Q: The target is the bacterial [ribosomal protein bS18]-alanine N-acetyltransferase.

Target sequence: MTEQHIPRVAELEKRCFSTPWSENALSEELSNNFARFIVALSNGEIVGYIGSHNVLGEVYITNVAVFPEYRKKGFGEALIKMLVETVKNENADFITLEVRKSNASAIKLYEKCGFCAVGERKSFYEKPCEDAILMTKNFN

Starting binder: GYFELERKILDLIDALRENIEAAKEAGLEEAVRRLEIVLVYAEKLYDYHELAGGRQMGRIARYRERLKREYEKIARKYGLHVYNV

This is the structural model for those sequences.
């Protein structure tokens, strides 16, 4: 992900999240040395992205988003698999995330990508309030 | 709160810098290399804490604890003083 991608990713943020990152915050996050962003392109256009933090080989997925008109076409799975392969090749210990307990389709997708449920965080999400499932893929 | 977590990150940074100096004086080249890597991450975490402005304190606290665990492991392995941070 580069500076030229920021306006389109900011648009994606606004459409996908209740508290979207601004263009300025995204630009600052690009300079965050433990952050990594991967974008998905279709016909040269950004259709989605995945964000992560790597802290001494412990990788945390922070965001996964696909424009609504491009959902259910495999872009989310491709983003997750690309990130997983990338961090595995860099000798990460594991990759982990939180997902709404009610989000059965995302949970199934992460399971397909090799993640396993390992715990819960009570009342982690707001609007509406909901528990999170912790899902982890170990590489060792 | 925010300022307590900031203090904890700065205390970790200070402990790392002290142990890097001690390791250099003792000729412990591998300890220096490993501690310097942790220091880079601790400095990144401080910058992230400033950027987030209190929004991500749970995540930042977890990252700080991961860095603290690595610091303690290195300090113990090489016989360096383990600061209470």
């Amino acid at each position: 992900m580069t500076e030229q991608h920021i306006p389109r990713v900011a648009e994606l943020e606004k459409r996908c999240f209740s508290t979207p990152w601004s263009e300025n915050a995204l630009s600052e996050e690009l300079s965050n040395n433990f952050a990594r962003f991967i974008v998905a392109l279709s016909n040269g256009e950004i259709v989605g992205y995945i964000g992560s933090h790597n802290v001494l080989g412990e990788v945390y997925i922070t965001n996964v988003a696909v424009f609504p008109e491009y959902r259910k076409k495999g872009f989310g799975e491709a983003l997750i698999k690309m990130l997983v392969e990338t961090v595995k090749n860099e000798n990460a210990d594991f990759i982990t995330l939180e997902v709404r307990k009610s989000n059965a389709s995302a949970i199934k997708l992460y399971e397909k990508c090799g993640f396993c449920a390992v715990g819960e965080r009570k009342s982690f999400y707001e609007k509406p309030c909901e528990d999170a499932i912790l899902m982890t893929k170990n590489f060792n | 709160g925010y300022f307590e977590l900031e203090r904890k990150i700065l205390d970790l940074i200070d402990a790392l810098r002290e142990n890097i100096e001690a390791a250099k004086e003792a000729g412990l080249e591998e300890a220096v290399r490993r501690l310097e890597i942790v220091l880079v991450y601790a400095e990144k975490l401080y910058d992230y804490h400033e950027l987030a402005g209190g929004r991500q304190m749970g995540r930042i606290a977890r990252y700080r604890e991961r860095l603290k665990r690595e610091y303690e492991k290195i300090a113990r392995k090489y016989g360096l003083h383990v600061y209470n941070v």

All structures and binding outcomes here are computed predictions, not measurements. What does the binder substitution L45Y do?

A: Leu45, in the binder's second helix, only grazes target Phe34. Tyrosine here is expected to reduce affinity sharply. No reliable bound arrangement emerges, so contacts cannot explain why, and the starting design remains the current lead.

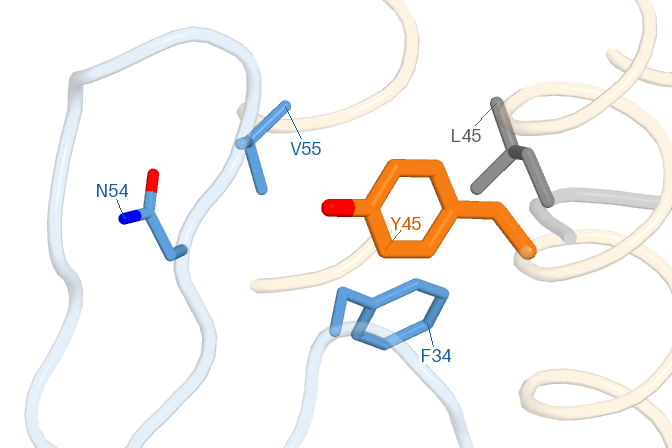
L45Y, with the old side chain in gray, the new one in orange and target Phe34, Asn54 and Val55 in blue. Only one of the repeated predictions is pictured each time, with dashes for its possible hydrogen bonds; a bond that most other predictions lack is treated as absent in the text.

Q: What about L51Y, further along that helix?

A: Leu51 rests against target Glu28. This variant is a far poorer predicted binder. Its position on the target is uncertain, which leaves the cause open.

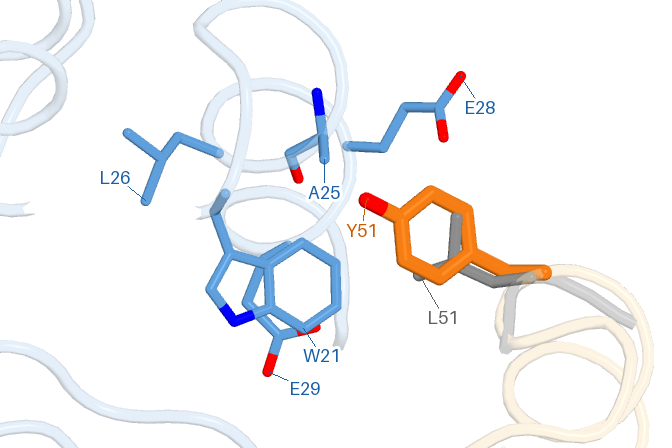
L51Y overlaid on the earlier design's pose, with target Trp21, Ala25, Leu26, Glu28 and Glu29.

Q: And V40E together with L51Y?

A: Val40, also in helix 2, has no lasting target contact, while Leu51 meets target Glu28. The pair is expected to enhance affinity greatly and gives the new current lead. Glu40 hydrogen-bonds to target Asn33. Tyr51 lies against target Trp21, Glu28 and Glu29 and hydrogen-bonds to Glu29 and Asn32. Since L51Y alone fares badly, Glu40 may help settle a pose in which the tyrosine's ring and hydroxyl both find partners. The effect of V40E alone is unknown.

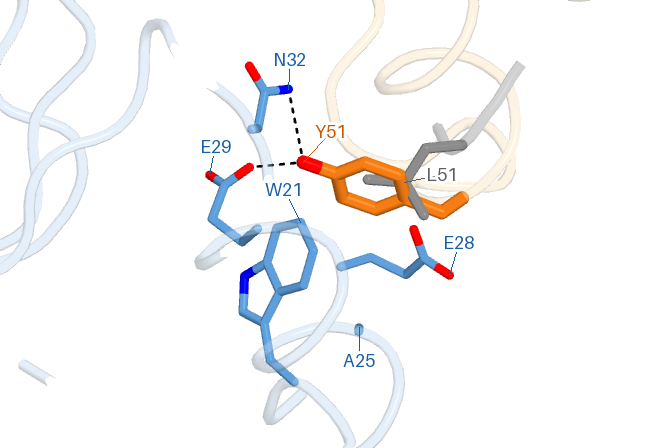
L51Y among target Trp21, Ala25, Glu28, Glu29 and Asn32.

Q: From there, what do Y41S and Y51R do?

A: Tyr41, in helix 2, covers a hydrophobic patch of target Phe34, Val55 and Leu56, and Tyr51 has the contacts just described. The result is a poorer predicted binder. Ser41 just reaches target Leu56, and Arg51 keeps only target Glu28. Losing either ring could be responsible.

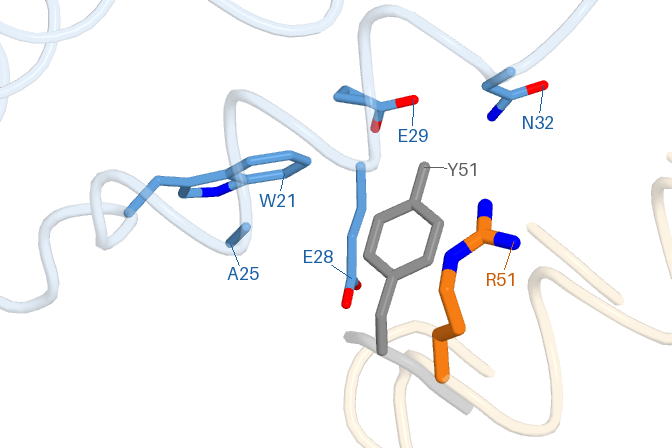
Y51R beside target Trp21, Ala25, Glu28, Glu29 and Asn32.

Q: How does R62Y fare?

A: Arg62, in helix 3, forms a salt bridge with target Glu98 while lying against the like-charged target Arg121. The substitution is expected to reduce affinity. Tyr62 still meets Arg121 but lacks the salt bridge, which probably matters more than relieving the repulsion, even though binder Arg59 now pairs with Glu98.

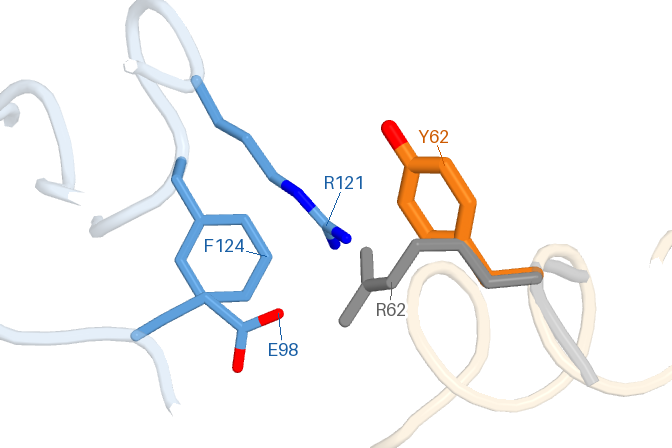
R62Y with target Glu98, Arg121 and Phe124.

Q: What happens with L45W?

A: In the current lead, Leu45 sits against target Phe34. Predicted affinity is about the same, so leucine stays. Trp45 reaches target Phe34, His53 and Val55 and hydrogen-bonds to the Asn54 backbone. Meanwhile, binder Tyr48 leaves Phe34 and Tyr51 loses its bond to target Asn32, so gains and losses may cancel. Bulk alone seems not to explain the L45Y result, though that arose in a different background.

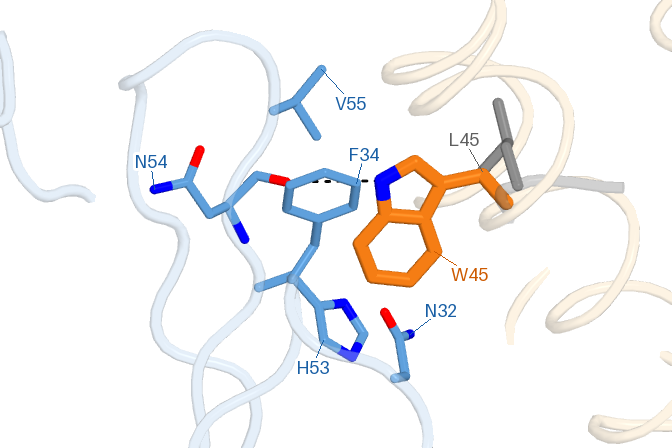
L45W near target Asn32, Phe34, His53, Asn54 and Val55.

Q: And R59Q?

A: Arg59, in helix 3, leans on target Thr62. Glutamine makes a poorer predicted binder. It only brushes target His53 and Thr62, perhaps lacking the reach or charge this spot favors.

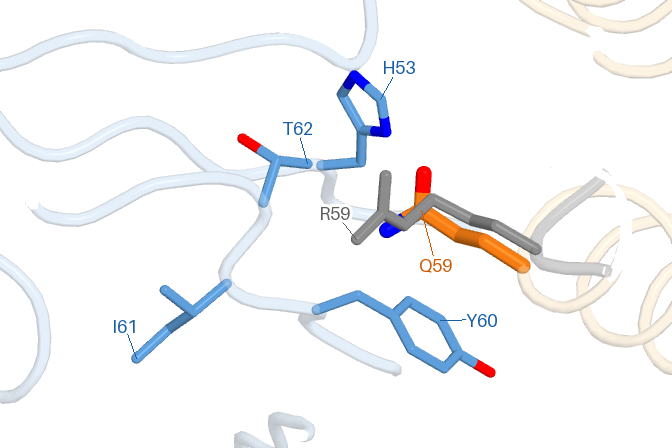
R59Q with target His53, Tyr60, Ile61 and Thr62.

Q: What is the effect of Y63F?

A: Tyr63, in helix 3, nestles among target His53, Val55 and Tyr60 and hydrogen-bonds to His53. This step is expected to reduce affinity severely, and it yields no dependable pose. Only the hydroxyl is removed, which suggests that its hydrogen bond is an important anchor.

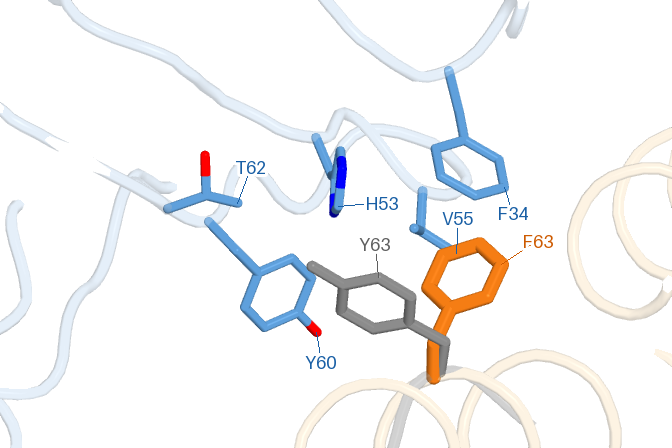
Y63F overlaid on the earlier design's pose, with target Phe34, His53, Val55, Tyr60 and Thr62.

Q: What about Y41D?

A: Tyr41 spans target Phe34, Val55 and Leu56. With aspartate, the design is a much poorer predicted binder and cannot be placed with confidence. A short, charged side chain probably suits this oily patch badly, since burying a carboxylate strips away its water.

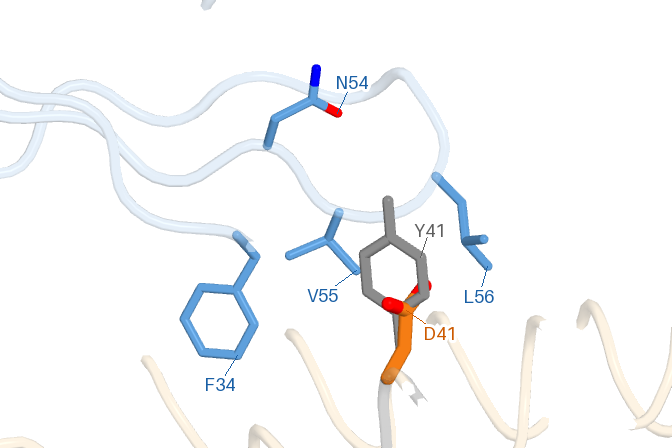
Y41D overlaid on the earlier design's pose, with target Phe34, Asn54, Val55 and Leu56.

Q: How does R59A compare with the current lead?

A: Arg59 contacts target Thr62, and trimming it is expected to reduce affinity. Ala59 makes no consistent contact, and binder Tyr51 loses its bond to target Asn32. As with glutamine, lost length or charge is a plausible cause.

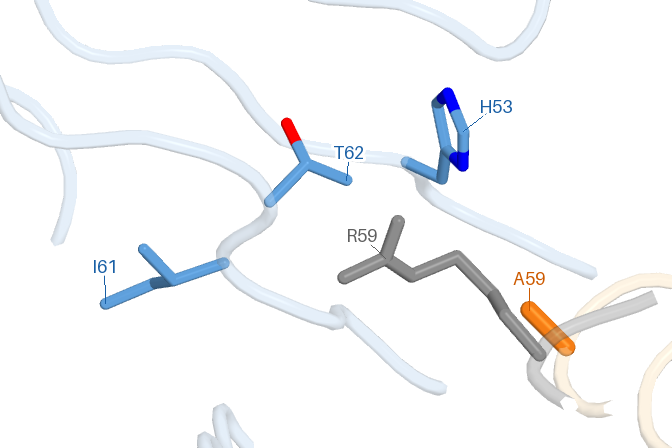
R59A near target His53, Ile61 and Thr62.

Q: And R66A?

A: Arg66, in helix 3, lies along target Leu56 and Glu58 and forms a salt bridge with the latter. The variant is a far poorer predicted binder. Ala66 scarcely reaches target Val55 and Glu58, and binder Tyr51 sits less closely on target Glu29. Binder Arg69 picks up a salt bridge to Glu58, but apparently cannot replace Arg66's combination of charge and nonpolar contact.

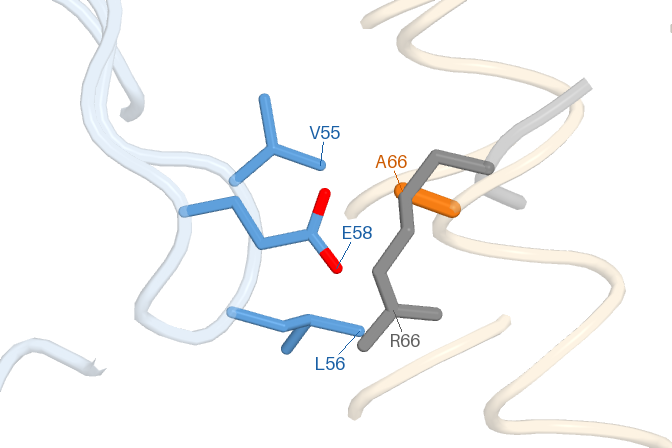
R66A with target Val55, Leu56 and Glu58.

Q: What does L67I do?

A: Leu67, in helix 3, touches target Val55 and Leu56. Isoleucine is expected to enhance affinity and joins the current lead. It keeps the same partners, but contacts appear elsewhere: a backbone hydrogen bond from binder Lys44 to target Asn32, binder Ala52 against target Trp21, and a salt bridge from binder Arg59 to target Glu98. The different branching may subtly reseat the helices.

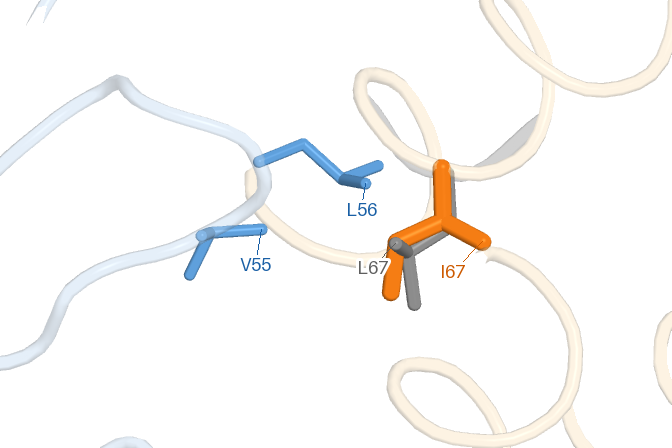
L67I against target Val55 and Leu56.

Q: What about R62Q with Y63M?

A: Arg62 pairs with target Glu98, while Tyr63 bonds to target His53 and touches Val55 and Tyr60. Together the substitutions make a much poorer predicted binder, with no trustworthy pose. Removing both the charge and the phenol ring probably costs two anchors, though their shares cannot be separated.

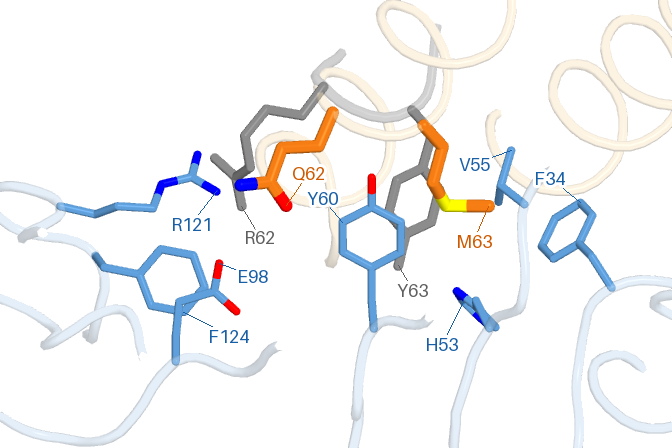
Y63M and R62Q with target Phe34, His53, Val55, Tyr60, Glu98, Arg121 and Phe124.

Q: And Y51F with R59E?

A: Tyr51 meets target Trp21 and Glu28 and bonds to Glu29 and Asn32, while Arg59 engages target Thr62 and Glu98. This step is expected to reduce affinity greatly. Phe51 touches target Trp21, Ala25 and Glu28 without hydrogen bonds, and Glu59 merely skims target His53 and Thr62. The missing hydroxyl, the reversed charge near Glu98, or both may be the cause.

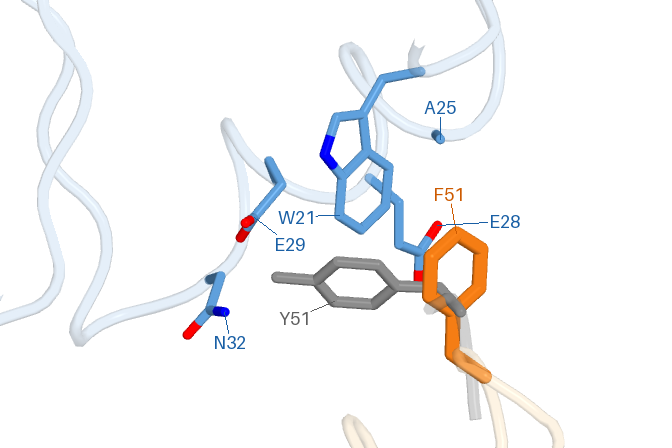
Y51F among target Trp21, Ala25, Glu28, Glu29 and Asn32.

Q: How does R62L fare?

A: Arg62 bridges to target Glu98 alongside target Arg121. Leucine gives a far poorer predicted binder. It hardly contacts either, and binder residues 44, 45 and 52 lose contacts too. Taken with R62Y, this suggests that a long, positive side chain is needed here.

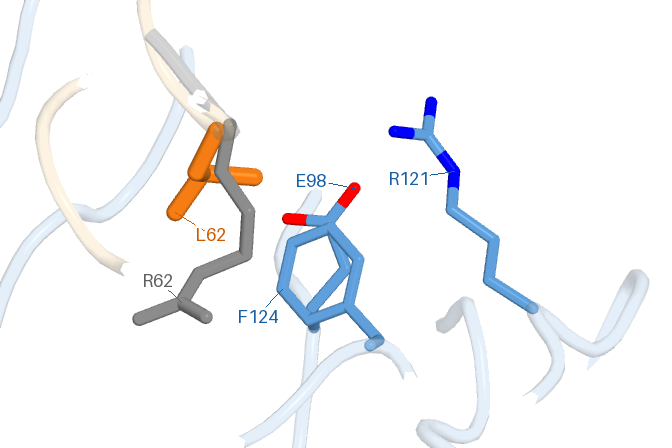
R62L, with the old binder overlaid on the new pose, near target Glu98, Arg121 and Phe124.

Q: What happens with Q56F?

A: Gln56, in the loop between helices 2 and 3, rests on target Trp21. Expected affinity is essentially unchanged, and glutamine stays. Phe56 also meets Trp21, but binder Ala52 leaves it and Arg59 loses its salt bridge, possibly offsetting any benefit from the ring.

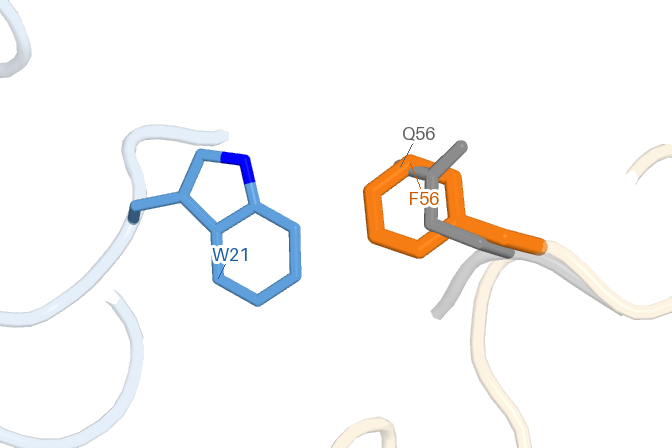
Q56F beside target Trp21.

Q: What does Y63F do now that Ile67 is present?

A: Tyr63 still bonds to target His53 and contacts Val55 and Tyr60. The substitution is again expected to reduce affinity sharply, leaving the pose uncertain. The same result in two backgrounds strengthens the case for the hydroxyl.

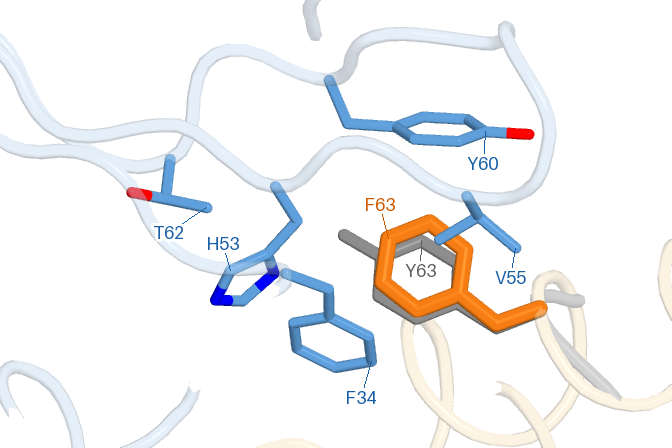
Y63F superposed on the earlier design's pose, with target Phe34, His53, Val55, Tyr60 and Thr62.

Q: And K44A?

A: Lys44, in helix 2, lies against target Asn33 and Phe34, and its backbone bonds to target Asn32. This variant is a better predicted binder and becomes the current lead. Ala44 keeps the backbone bond and the Phe34 contact. No added contact explains the gain, but alanine favors helices and may spare the cost of confining a flexible, charged chain.

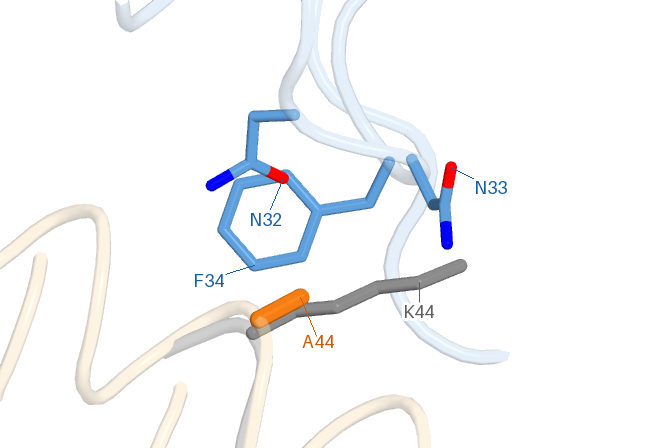
K44A with target Asn32, Asn33 and Phe34.

Q: What about A52L with R59Y?

A: Ala52, in helix 2, touches target Trp21, and Arg59 engages target Thr62 and Glu98. The pair is expected to reduce affinity greatly. Leu52 finds no stable partner, Tyr59 only grazes target Ile61, Thr62 and Glu98, and binder Tyr51 loses hold of target Glu29. Extra bulk at 52 or the lost salt bridge at 59 could each contribute.

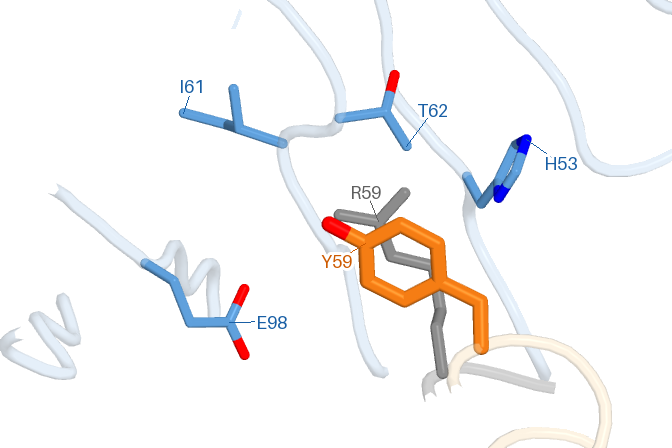
R59Y near target His53, Ile61, Thr62 and Glu98.

Q: Which design is best overall?

A: The one carrying V40E, K44A, L51Y and L67I. It is a far better predicted binder than the start, with a confidently modelled interface.

Its sequence: GYFELERKILDLIDALRENIEAAKEAGLEEAVRRLEIVLEYAEALYDYHEYAGGRQMGRIARYRERIKREYEKIARKYGLHVYNV

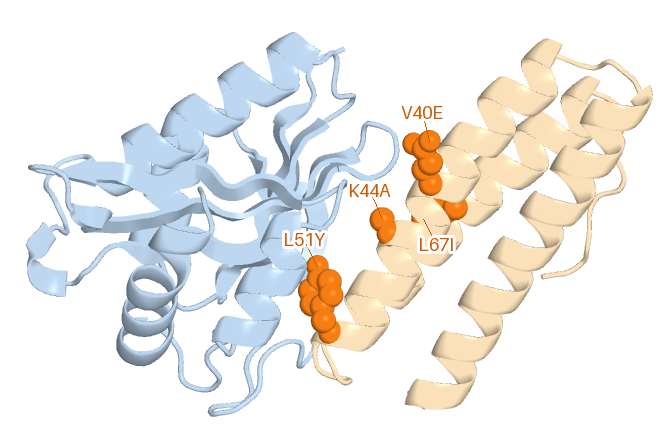
The whole final complex, with the target in pale blue, the binder in pale orange and side chains that differ from the start as orange spheres.

Q: What does this target want from a binder?

A: The predictions favor aromatic and aliphatic cover for target Phe34, Val55 and Leu56, supplied by binder Tyr41, Leu45, Tyr48 and Ile67, with a small alanine at 44. They favor tyrosine where a hydroxyl has a partner: at 63 for target His53, and at 51, accompanied by Glu40, for target Glu29 and Asn32. Around these, arginines at 59 and 62 pair with target Glu98, and one at 66 with target Glu58.

They argue against shortening or neutralizing those arginines, removing the hydroxyl at 63, or placing a small polar residue at 41. Larger rings at 45 or 56 bring no predicted gain, so a new contact should be weighed against those it disturbs.